Engineer: The target is Tai4, a type VI secretion system amidase immunity protein from Brucellaceae.

Target sequence: MSRFMLTAVVPALFLSITPASADALDTSFKLALYPYAVLKRAAVTCDKPISEYIDYKTRVMEILGKIPDANLRAADRDLEEHYESEARYDLECTDVLLDLYQQTKSSNAERSLKSLNDAVNRKLRE

Starting antibody Fv, numbered sequentially along each chain: VH: QVQLQESGPGLVEPSGTLSLTCAVSGGYITAEALYTWVRQTPGTGLEWIGEIFYFGLANYNPSLKSRVTISVDKSKNQFSLKLSSVIAADTAAYYCARGDSTKGGMDYWGQGTLVTVSS VL: DIQMTQSPSSLSASVGDRVSITCRASQNVNNRLNWYQQKPGKAPKLLINAASRLQSGVPSRVSGSGSGTDFTLTISSLQSEDFATYYCQQDYGTTVTFGQGTKVEIK

Structure prediction before any mutation:
């Protein structure tokens, strides 16, 4: 009834540190939306190569395609809708966008793809 | 502008393979589009067979998935349908189509080709 | 699979009539509902995507409405070129499905 019941509050350990593979997959996919949006905004607004956002999306979709019966149409829609929501207020090529673009090309895109691939591979092992 | 045209044999023997190609002209196969096969019979109406992206990933109707393959050949600007182990119920008009992958809907269609499965 | 049910299966109407065709999804499809027109011997023609977005070249007498599970195609003043079969189609789920069609015939 006492302190040992409060020590059983250690259930917080069970709640906080055991991510389900589905939660990790959803989180990594949602994070992968941001590099896509930056690369496409840079292509449309700053005349950067269109191949960069096409290649990035191709890699995202190839990773997701490892999952049997993945809804790739929904994934494609999520990528594009996120771009549209971010690009809604892009009136001109800004230094902020160019800085995001450089960070994305140099690290964030590959980091997001690795995270997504790891999450998908974890799901497939289950 | 963009035009799609189905081609392939109109007659297939039972248990054989139905093989169709959709030639795209007036534009290229692009990453912003989704390339689709649909078939139609008076009894079953319009039935989605599957779709393929520019980069070669496909989704299939679960009822056909074990027998169907859709592929894309970017160098020939074509995508194709193979349906194996055909039966009489596979007799239909086959259409290829294209749409924007995010806006939805198929805004370009081929004229359709009748494929008959006969013994 | 998400089933799409159209009503009515057929209707007879005269030029100038207002007609409405309904499409009901067996589960929520948000606004991922498309409408097609098909004439005999021809491929379907996309009229509306995203429940209400009218395609280029489609006359303004054609409109779409609804979201979720219940959708309506309306032709406000029927013309001779509107006699055709109409199909709804959802592209929300992993499997794309069509309604069974509604034939609009001349009275």
């Amino acid at each position: 009834m006492s302190r040992f019941m409060l020590t059983a509050v250690v259930p917080a350990l069970f709640l906080s540190i055991t991510p389900a593979s589905a939660d990790a997959l959803d989180t990594s996919f949602k994070l992968a939306l941001y590099p896509y949006a930056v690369l496409k905004r840079a292509a449309v607004t700053c005349d950067k190569p269109i191949s960069e956002y096409i290649d990035y999306k191709t890699r995202v979709m190839e990773i997701l395609g490892k999952i049997p019966d993945a809804n790739l149409r929904a994934a494609d829609r999520d990528l594009e809708e996120h771009y549209e929501s971010e690009a809604r207020y892009d009136l001109e090529c800004t230094d902020v966008l160019l800085d995001l673009y450089q960070q994305t090309k140099s690290s964030n895109a590959e980091r997001s793809l690795k995270s997504l691939n790891d999450a998908v591979n974890r799901k497939l092992r289950e | 502008q963009v035009q799609l045209q189905e081609s392939g044999p109109g007659l297939v023997e039972p248990s054989g393979t139905l093989s169709l190609t959709c030639a795209v002209s007036g534009g290229y196969i692009t990453a912003e589009a989704l390339y689709t096969w649909v078939r139609q019979t008076p009894g079953t109406g319009l039935e989605w067979i599957g779709e393929i992206f520019y980069f070669g990933l496909a989704n299939y109707n679960p009822s056909l998935k074990s027998r169907v393959t859709i592929s894309v050949d970017k160098s020939k600007n074509q995508f194709s349908l193979k349906l194996s182990s055909v039966i009489a119920a596979d007799t239909a008009a086959y259409y290829c189509a294209r749409g924007d992958s995010t806006k939805g809907g198929m805004d370009y269609w081929g004229q359709g080709t009748l494929v008959t499965v006969s013994s | 699979d998400i089933q799409m049910t159209q009503s009515p299966s057929s209707l007879s109407a005269s030029v100038g009539d207002r007609v409405s065709i309904t499409c009901r999804a067996s589960q929520n499809v948000n606004n991922r509902l498309n409408w097609y027109q098909q004439k005999p011997g021809k491929a379907p023609k996309l009229l509306i995507n995203a429940a209400s977005r009218l395609q280029s070249g489609v006359p303004s007498r054609v409109s779409g409405s609804g979201s979720g599970t219940d959708f309506t195609l309306t032709i406000s003043s029927l013309q001779s070129e509107d006699f055709a079969t109409y199909y709804c189609q959802q592209d929300y789920g992993t499997t794309v499905t069509f309604g069974q069609g509604t034939k609009v015939e001349i009275k």

Analyst: All structures and binding outcomes here are computed, not measured.

Engineer: Does heavy-chain S101->A improve binding to the target?

Analyst: No, it's predicted to be roughly neutral. This CDR-H3 serine's hydrogen bond to target D76 disappears, but neighbouring heavy-chain T102 forms one instead, which may compensate.

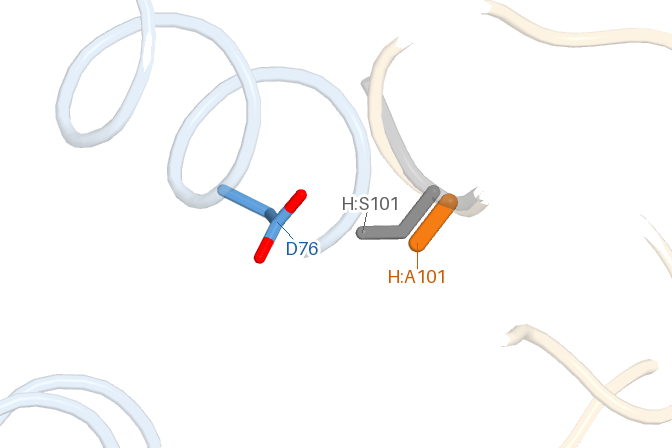
Heavy-chain S101->A near target D76, with the old side chain gray, the new one orange and target residues blue. In every panel, a dashed line is a polar contact in that particular model; the text counts only contacts that most of the models share.

Engineer: Would you expect heavy-chain E51->M with light-chain G93->D to help engagement?

Analyst: No, the pair is predicted to hinder it. In CDR-H2, methionine cannot keep E51's salt bridge to target R73, while light-chain D93 preserves the backbone hydrogen bond to that arginine. The lost charge pair is a plausible cause, though neither mutation is isolated.

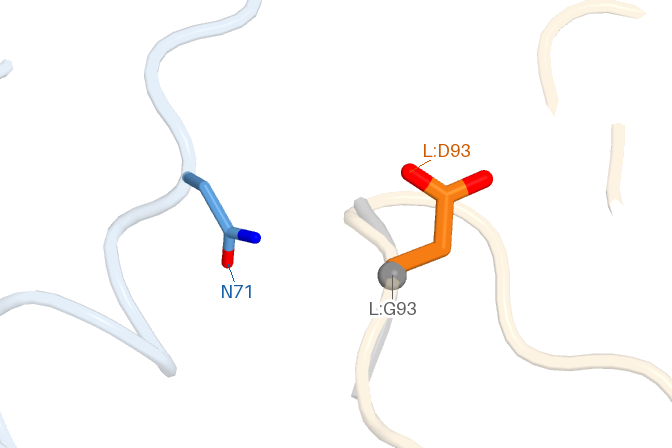
Light-chain G93->D near target N71.

Engineer: How does binding shift with light-chain R32->Y and D91->I?

Analyst: In the prediction, it hardly shifts. The CDR-L1 tyrosine removes a positive charge beside target R77 and hydrogen-bonds to target E81. Position 91 in CDR-L3 moves its backbone bond from target R73 to R77. Heavy-chain CDR-H1 gains polar contacts, but losses elsewhere, including light-chain Y92's bond to target N71, may offset them.

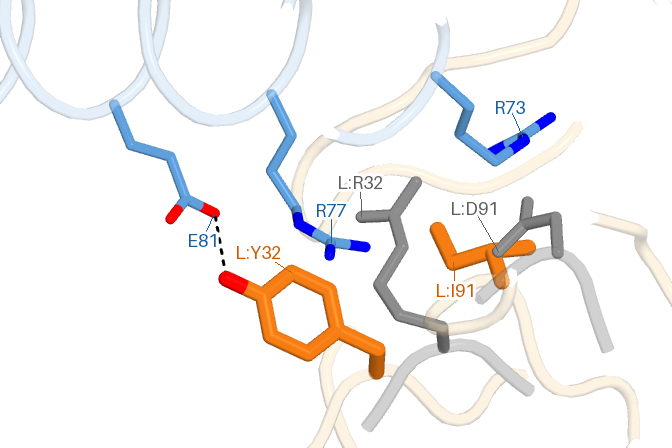
Light-chain R32->Y and D91->I with target R73, R77 and E81.

Engineer: Does heavy-chain S101->D weaken or strengthen the grip?

Analyst: It weakens the modelled grip. Aspartate forms a salt bridge with target R77, but puts a negative charge beside target D76, serine's former partner. That repulsion probably outweighs the gain.

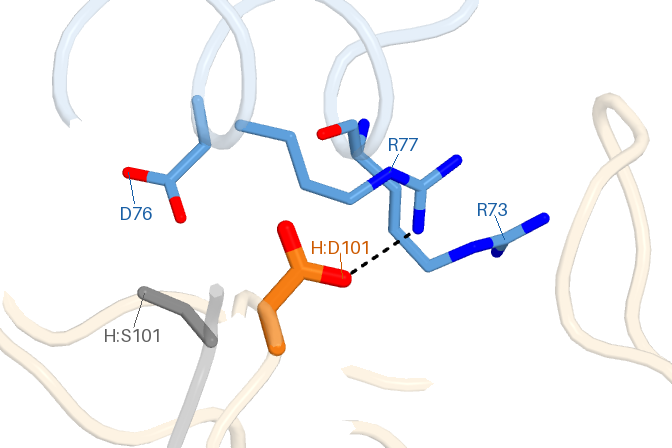
Heavy-chain S101->D among target R73, D76 and R77.

Engineer: After heavy-chain E51->D, F55->L and S101->I, plus light-chain D91->Q, does the binder attach better?

Analyst: No, it's predicted to attach far less well. The original residues contact target R73, T58, M61 and D76. The variant has no reliable placement, so its contacts cannot explain the drop.

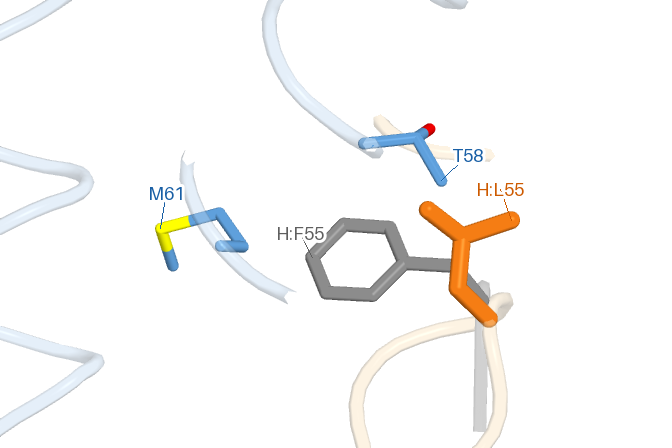
Heavy-chain F55->L near target T58 and M61, with the variant overlaid on the earlier design's pose.

Engineer: Tell me whether heavy-chain F53->R gains or loses affinity.

Analyst: Neither; predicted affinity is about unchanged. The CDR-H2 ring lies against target M61, L72 and D76, whereas arginine makes a salt bridge with D76. Charge pairing seems to compensate for lost packing. The starting design remains the current lead.

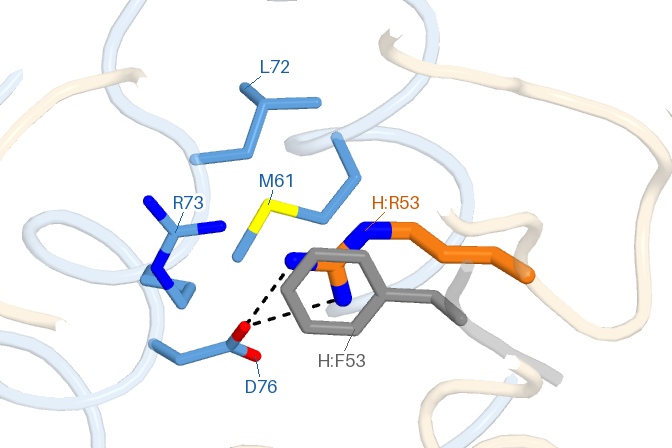
Heavy-chain F53->R with target M61, L72, R73 and D76.

Engineer: Does heavy-chain T102->L improve binding?

Analyst: Yes, predicted binding improves, and this becomes the current lead. Threonine touches target D76 and E80; leucine extends along the helix over E80, E81 and E84, probably using their side-chain carbons as a packing surface. In CDR-H1, heavy-chain A31 gains a backbone bond to target K57, and heavy-chain E32 gains a salt bridge to target K40 and a hydrogen bond to Y53.

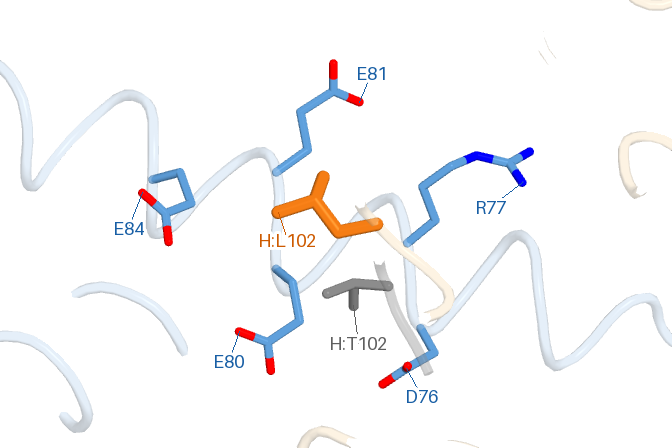
Heavy-chain T102->L beside target D76, R77, E80, E81 and E84.

Engineer: Would you expect heavy-chain F55->L with L102->R to help?

Analyst: No, it should hinder engagement, according to the prediction. Arginine keeps the packing on the target's three glutamates and adds a salt bridge to E84, but the CDR-H2 leucine loses phenylalanine's contact with target K57. This variant alone cannot separate their effects.

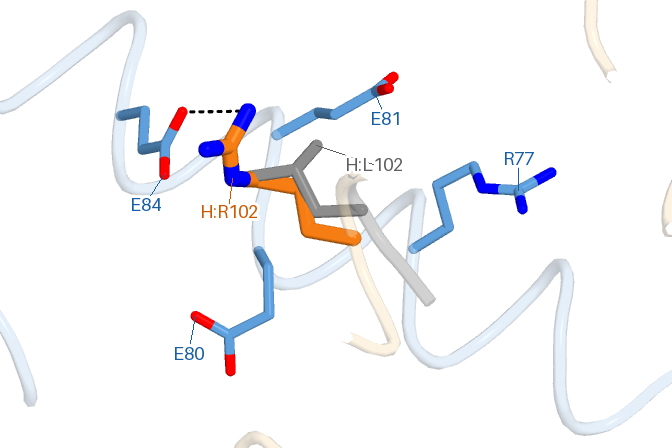
Heavy-chain L102->R with target R77, E80, E81 and E84.

Engineer: How does binding shift with heavy-chain L34->D and L57->Y?

Analyst: Predicted binding shifts sharply downward. In CDR-H1, aspartate loses leucine's packing on target R73 and forms no salt bridge in return. In CDR-H2, tyrosine keeps target L72 but loses M61 and E62. Heavy-chain K65's salt bridge to target D69 also goes. Either mutation could be responsible.

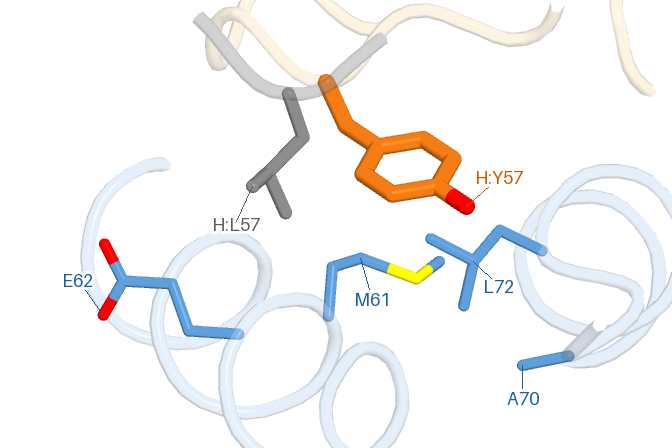
Heavy-chain L57->Y near target M61, E62, A70 and L72.

Engineer: Does heavy-chain S101->Y weaken or strengthen the grip?

Analyst: It greatly weakens the predicted grip, leaving no dependable pose. In the current lead, serine nestles among target R73, D76 and R77, hydrogen-bonding to D76 and the R77 backbone. A ring is probably too bulky there.

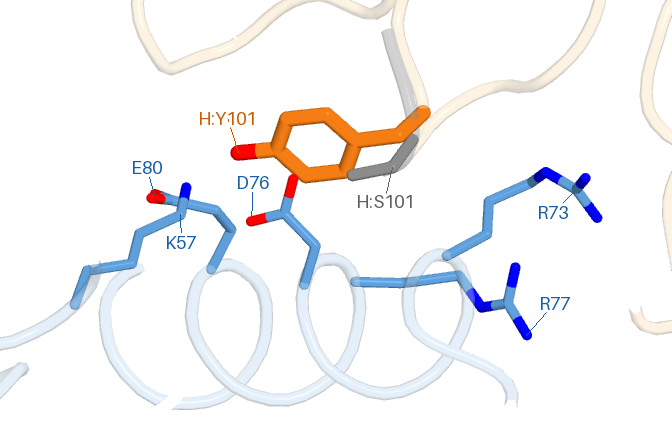
Heavy-chain S101->Y with target K57, R73, D76, R77 and E80.

Engineer: After heavy-chain L57->I and L102->T, does the binder attach better?

Analyst: No, it attaches less well in the model. Isoleucine keeps target M61, E62 and L72, but threonine reaches only E80, and the CDR-H1 bonds to target K40, Y53 and K57 vanish. Undoing the earlier gain at 102 is the likely cause.

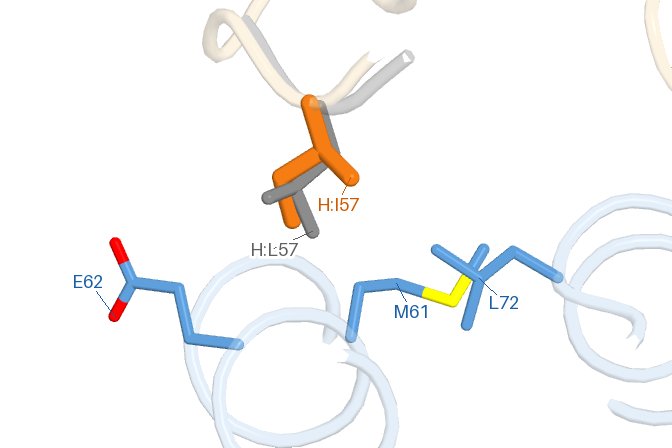
Heavy-chain L57->I against target M61, E62 and L72.

Engineer: Does heavy-chain F55->L alone gain or lose affinity?

Analyst: It loses predicted affinity. Leucine retains target T58 and M61 but misses K57, suggesting that the broader ring covers this helix better. That could also account for the decline when it accompanies heavy-chain L102->R.

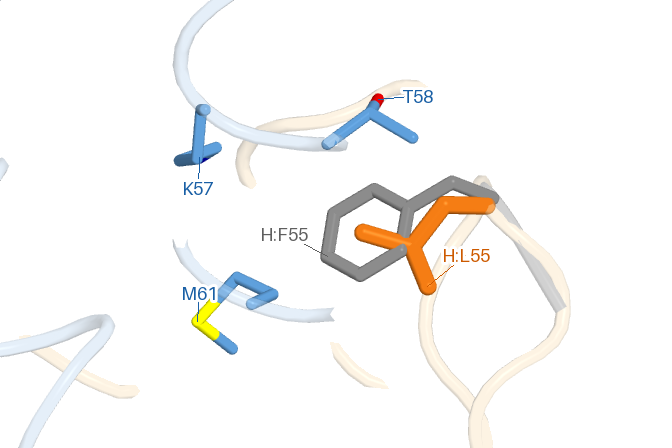
Heavy-chain F55->L against target K57, T58 and M61.

Engineer: Does light-chain R32->N improve binding?

Analyst: No, it makes predicted binding worse. Arginine packs against target R77 despite their like charges, while asparagine only grazes it. Light-chain D91 gains a salt bridge to R77, yet the long side chain's packing appears to matter more.

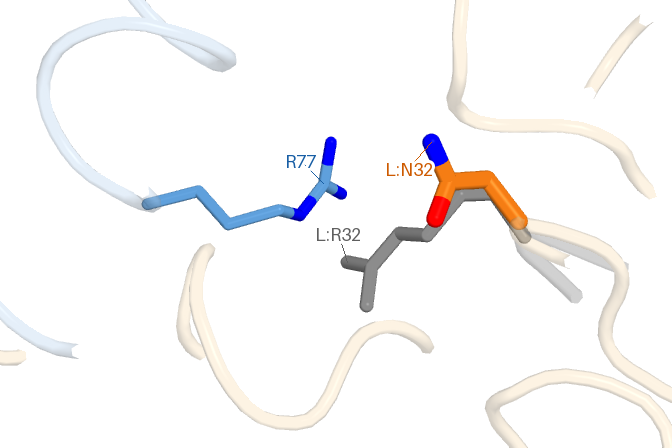
Light-chain R32->N beside target R77.

Engineer: Would you expect heavy-chain L34->R and S101->N, with light-chain D91->M and Y92->F, to help?

Analyst: No, they're predicted to hinder engagement severely. Heavy-chain R34 pairs with target D76 but brings positive charge close to R73. Heavy-chain N101 keeps the D76 bond while losing R73 and R77. Light-chain positions 91 and 92 lose their backbone bonds to target R73 and N71, though F92 gains one to R77. Disruption around R73 is plausible, but no single mutation can be blamed.

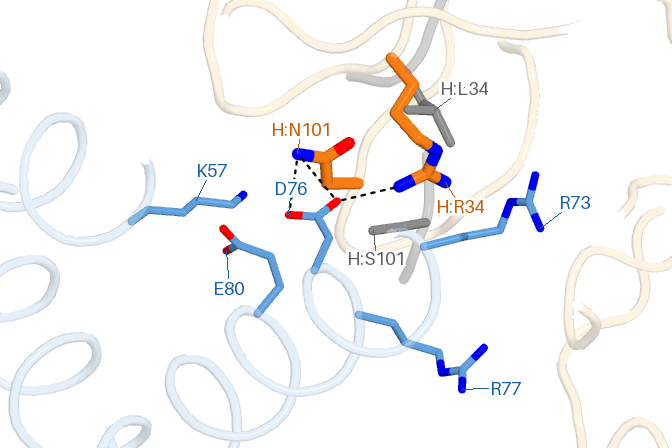
Heavy-chain S101->N and L34->R with target K57, R73, D76, R77 and E80.

Engineer: How does binding shift with heavy-chain A31->S and N59->Q?

Analyst: It shifts upward in the prediction, and both carry into the current lead. Serine keeps alanine's contacts with target I54 and K57. In CDR-H2, the longer glutamine packs on target L72 and hydrogen-bonds to its backbone, where asparagine only brushes it. That may explain the gain, despite heavy-chain E32 losing its bond to target Y53, but the mutations aren't separated.

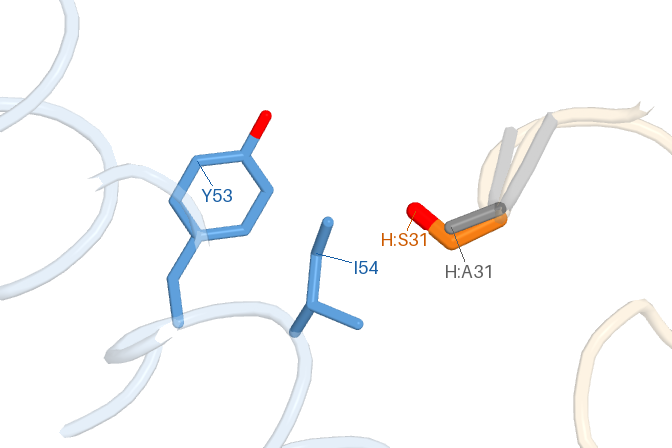
Heavy-chain A31->S near target Y53 and I54.

Engineer: Do heavy-chain L34->I and G99->T, with light-chain G93->S and T94->V, weaken or strengthen the grip?

Analyst: They strengthen the modelled grip, and all four join the current lead. Heavy-chain I34 still packs on target R73, while position 99 in CDR-H3 has no stable target contact before or after. Light-chain S93 and V94 keep their backbone bonds to R73, and valine adds packing on target N71. Heavy-chain E32 regains target Y53. Replacing glycines might stiffen the loops, but the contacts don't single out a cause.

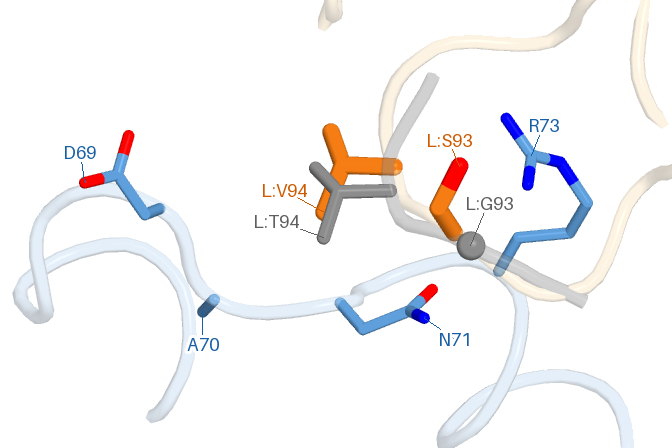
Light-chain T94->V and G93->S with target D69, A70, N71 and R73.

Engineer: After heavy-chain Y54->T and S101->A, does the binder attach better?

Analyst: No, it's expected to attach less well. The CDR-H2 threonine loses tyrosine's packing on target I54, and alanine touches target D76 without hydrogen-bonding. S101->A is neutral in the starting design, which points toward the lost ring, although the surroundings now differ.

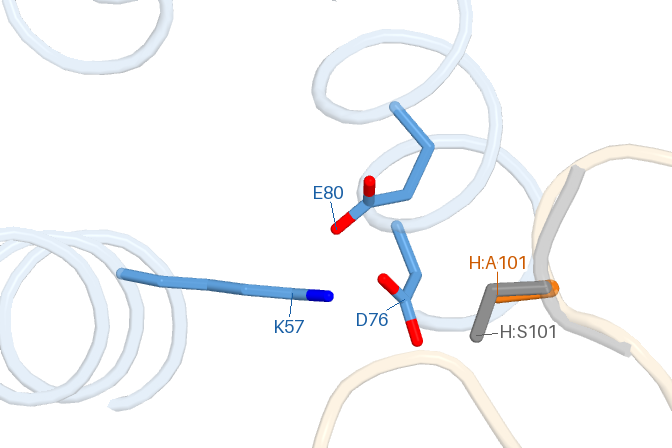
Heavy-chain S101->A near target K57, D76 and E80.

Engineer: Which design is best overall?

Analyst: The one carrying heavy-chain A31->S, L34->I, N59->Q, G99->T and T102->L, plus light-chain G93->S and T94->V. Its predicted binding is far better than the starting design's, with a confidently modelled interface.

Final sequence: VH: QVQLQESGPGLVEPSGTLSLTCAVSGGYITSEAIYTWVRQTPGTGLEWIGEIFYFGLAQYNPSLKSRVTISVDKSKNQFSLKLSSVIAADTAAYYCARTDSLKGGMDYWGQGTLVTVSS VL: DIQMTQSPSSLSASVGDRVSITCRASQNVNNRLNWYQQKPGKAPKLLINAASRLQSGVPSRVSGSGSGTDFTLTISSLQSEDFATYYCQQDYSVTVTFGQGTKVEIK

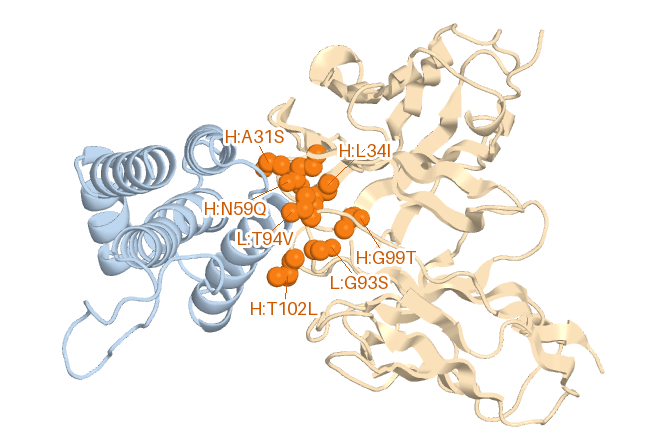
The final complex, with the target pale blue, the binder pale orange and side chains that differ from the start as orange spheres.

Engineer: What does this target want from a binder?

Analyst: The predictions favor surrounding target R73 with an acid at heavy-chain 51, an aliphatic side chain at heavy-chain 34 and backbone hydrogen bonds from CDR-L3. Along target I54, K57, T58, M61 and L72, they favor heavy-chain rings at 55 and probably 54, with leucine at 57 and glutamine at 59. Heavy-chain 53 accepts phenylalanine or arginine.

They also favor heavy-chain L102 across target E80, E81 and E84, accompanied by heavy-chain E32 reaching target K40 and Y53. Heavy-chain 101 does best small and uncharged beside target D76, and light-chain 32 large enough to pack on target R77.

They argue against bulk or negative charge at heavy-chain 101, shrinking heavy-chain 55 or light-chain 32 and, less certainly, charge at heavy-chain 34. A new salt bridge alone is no promise of better predicted binding.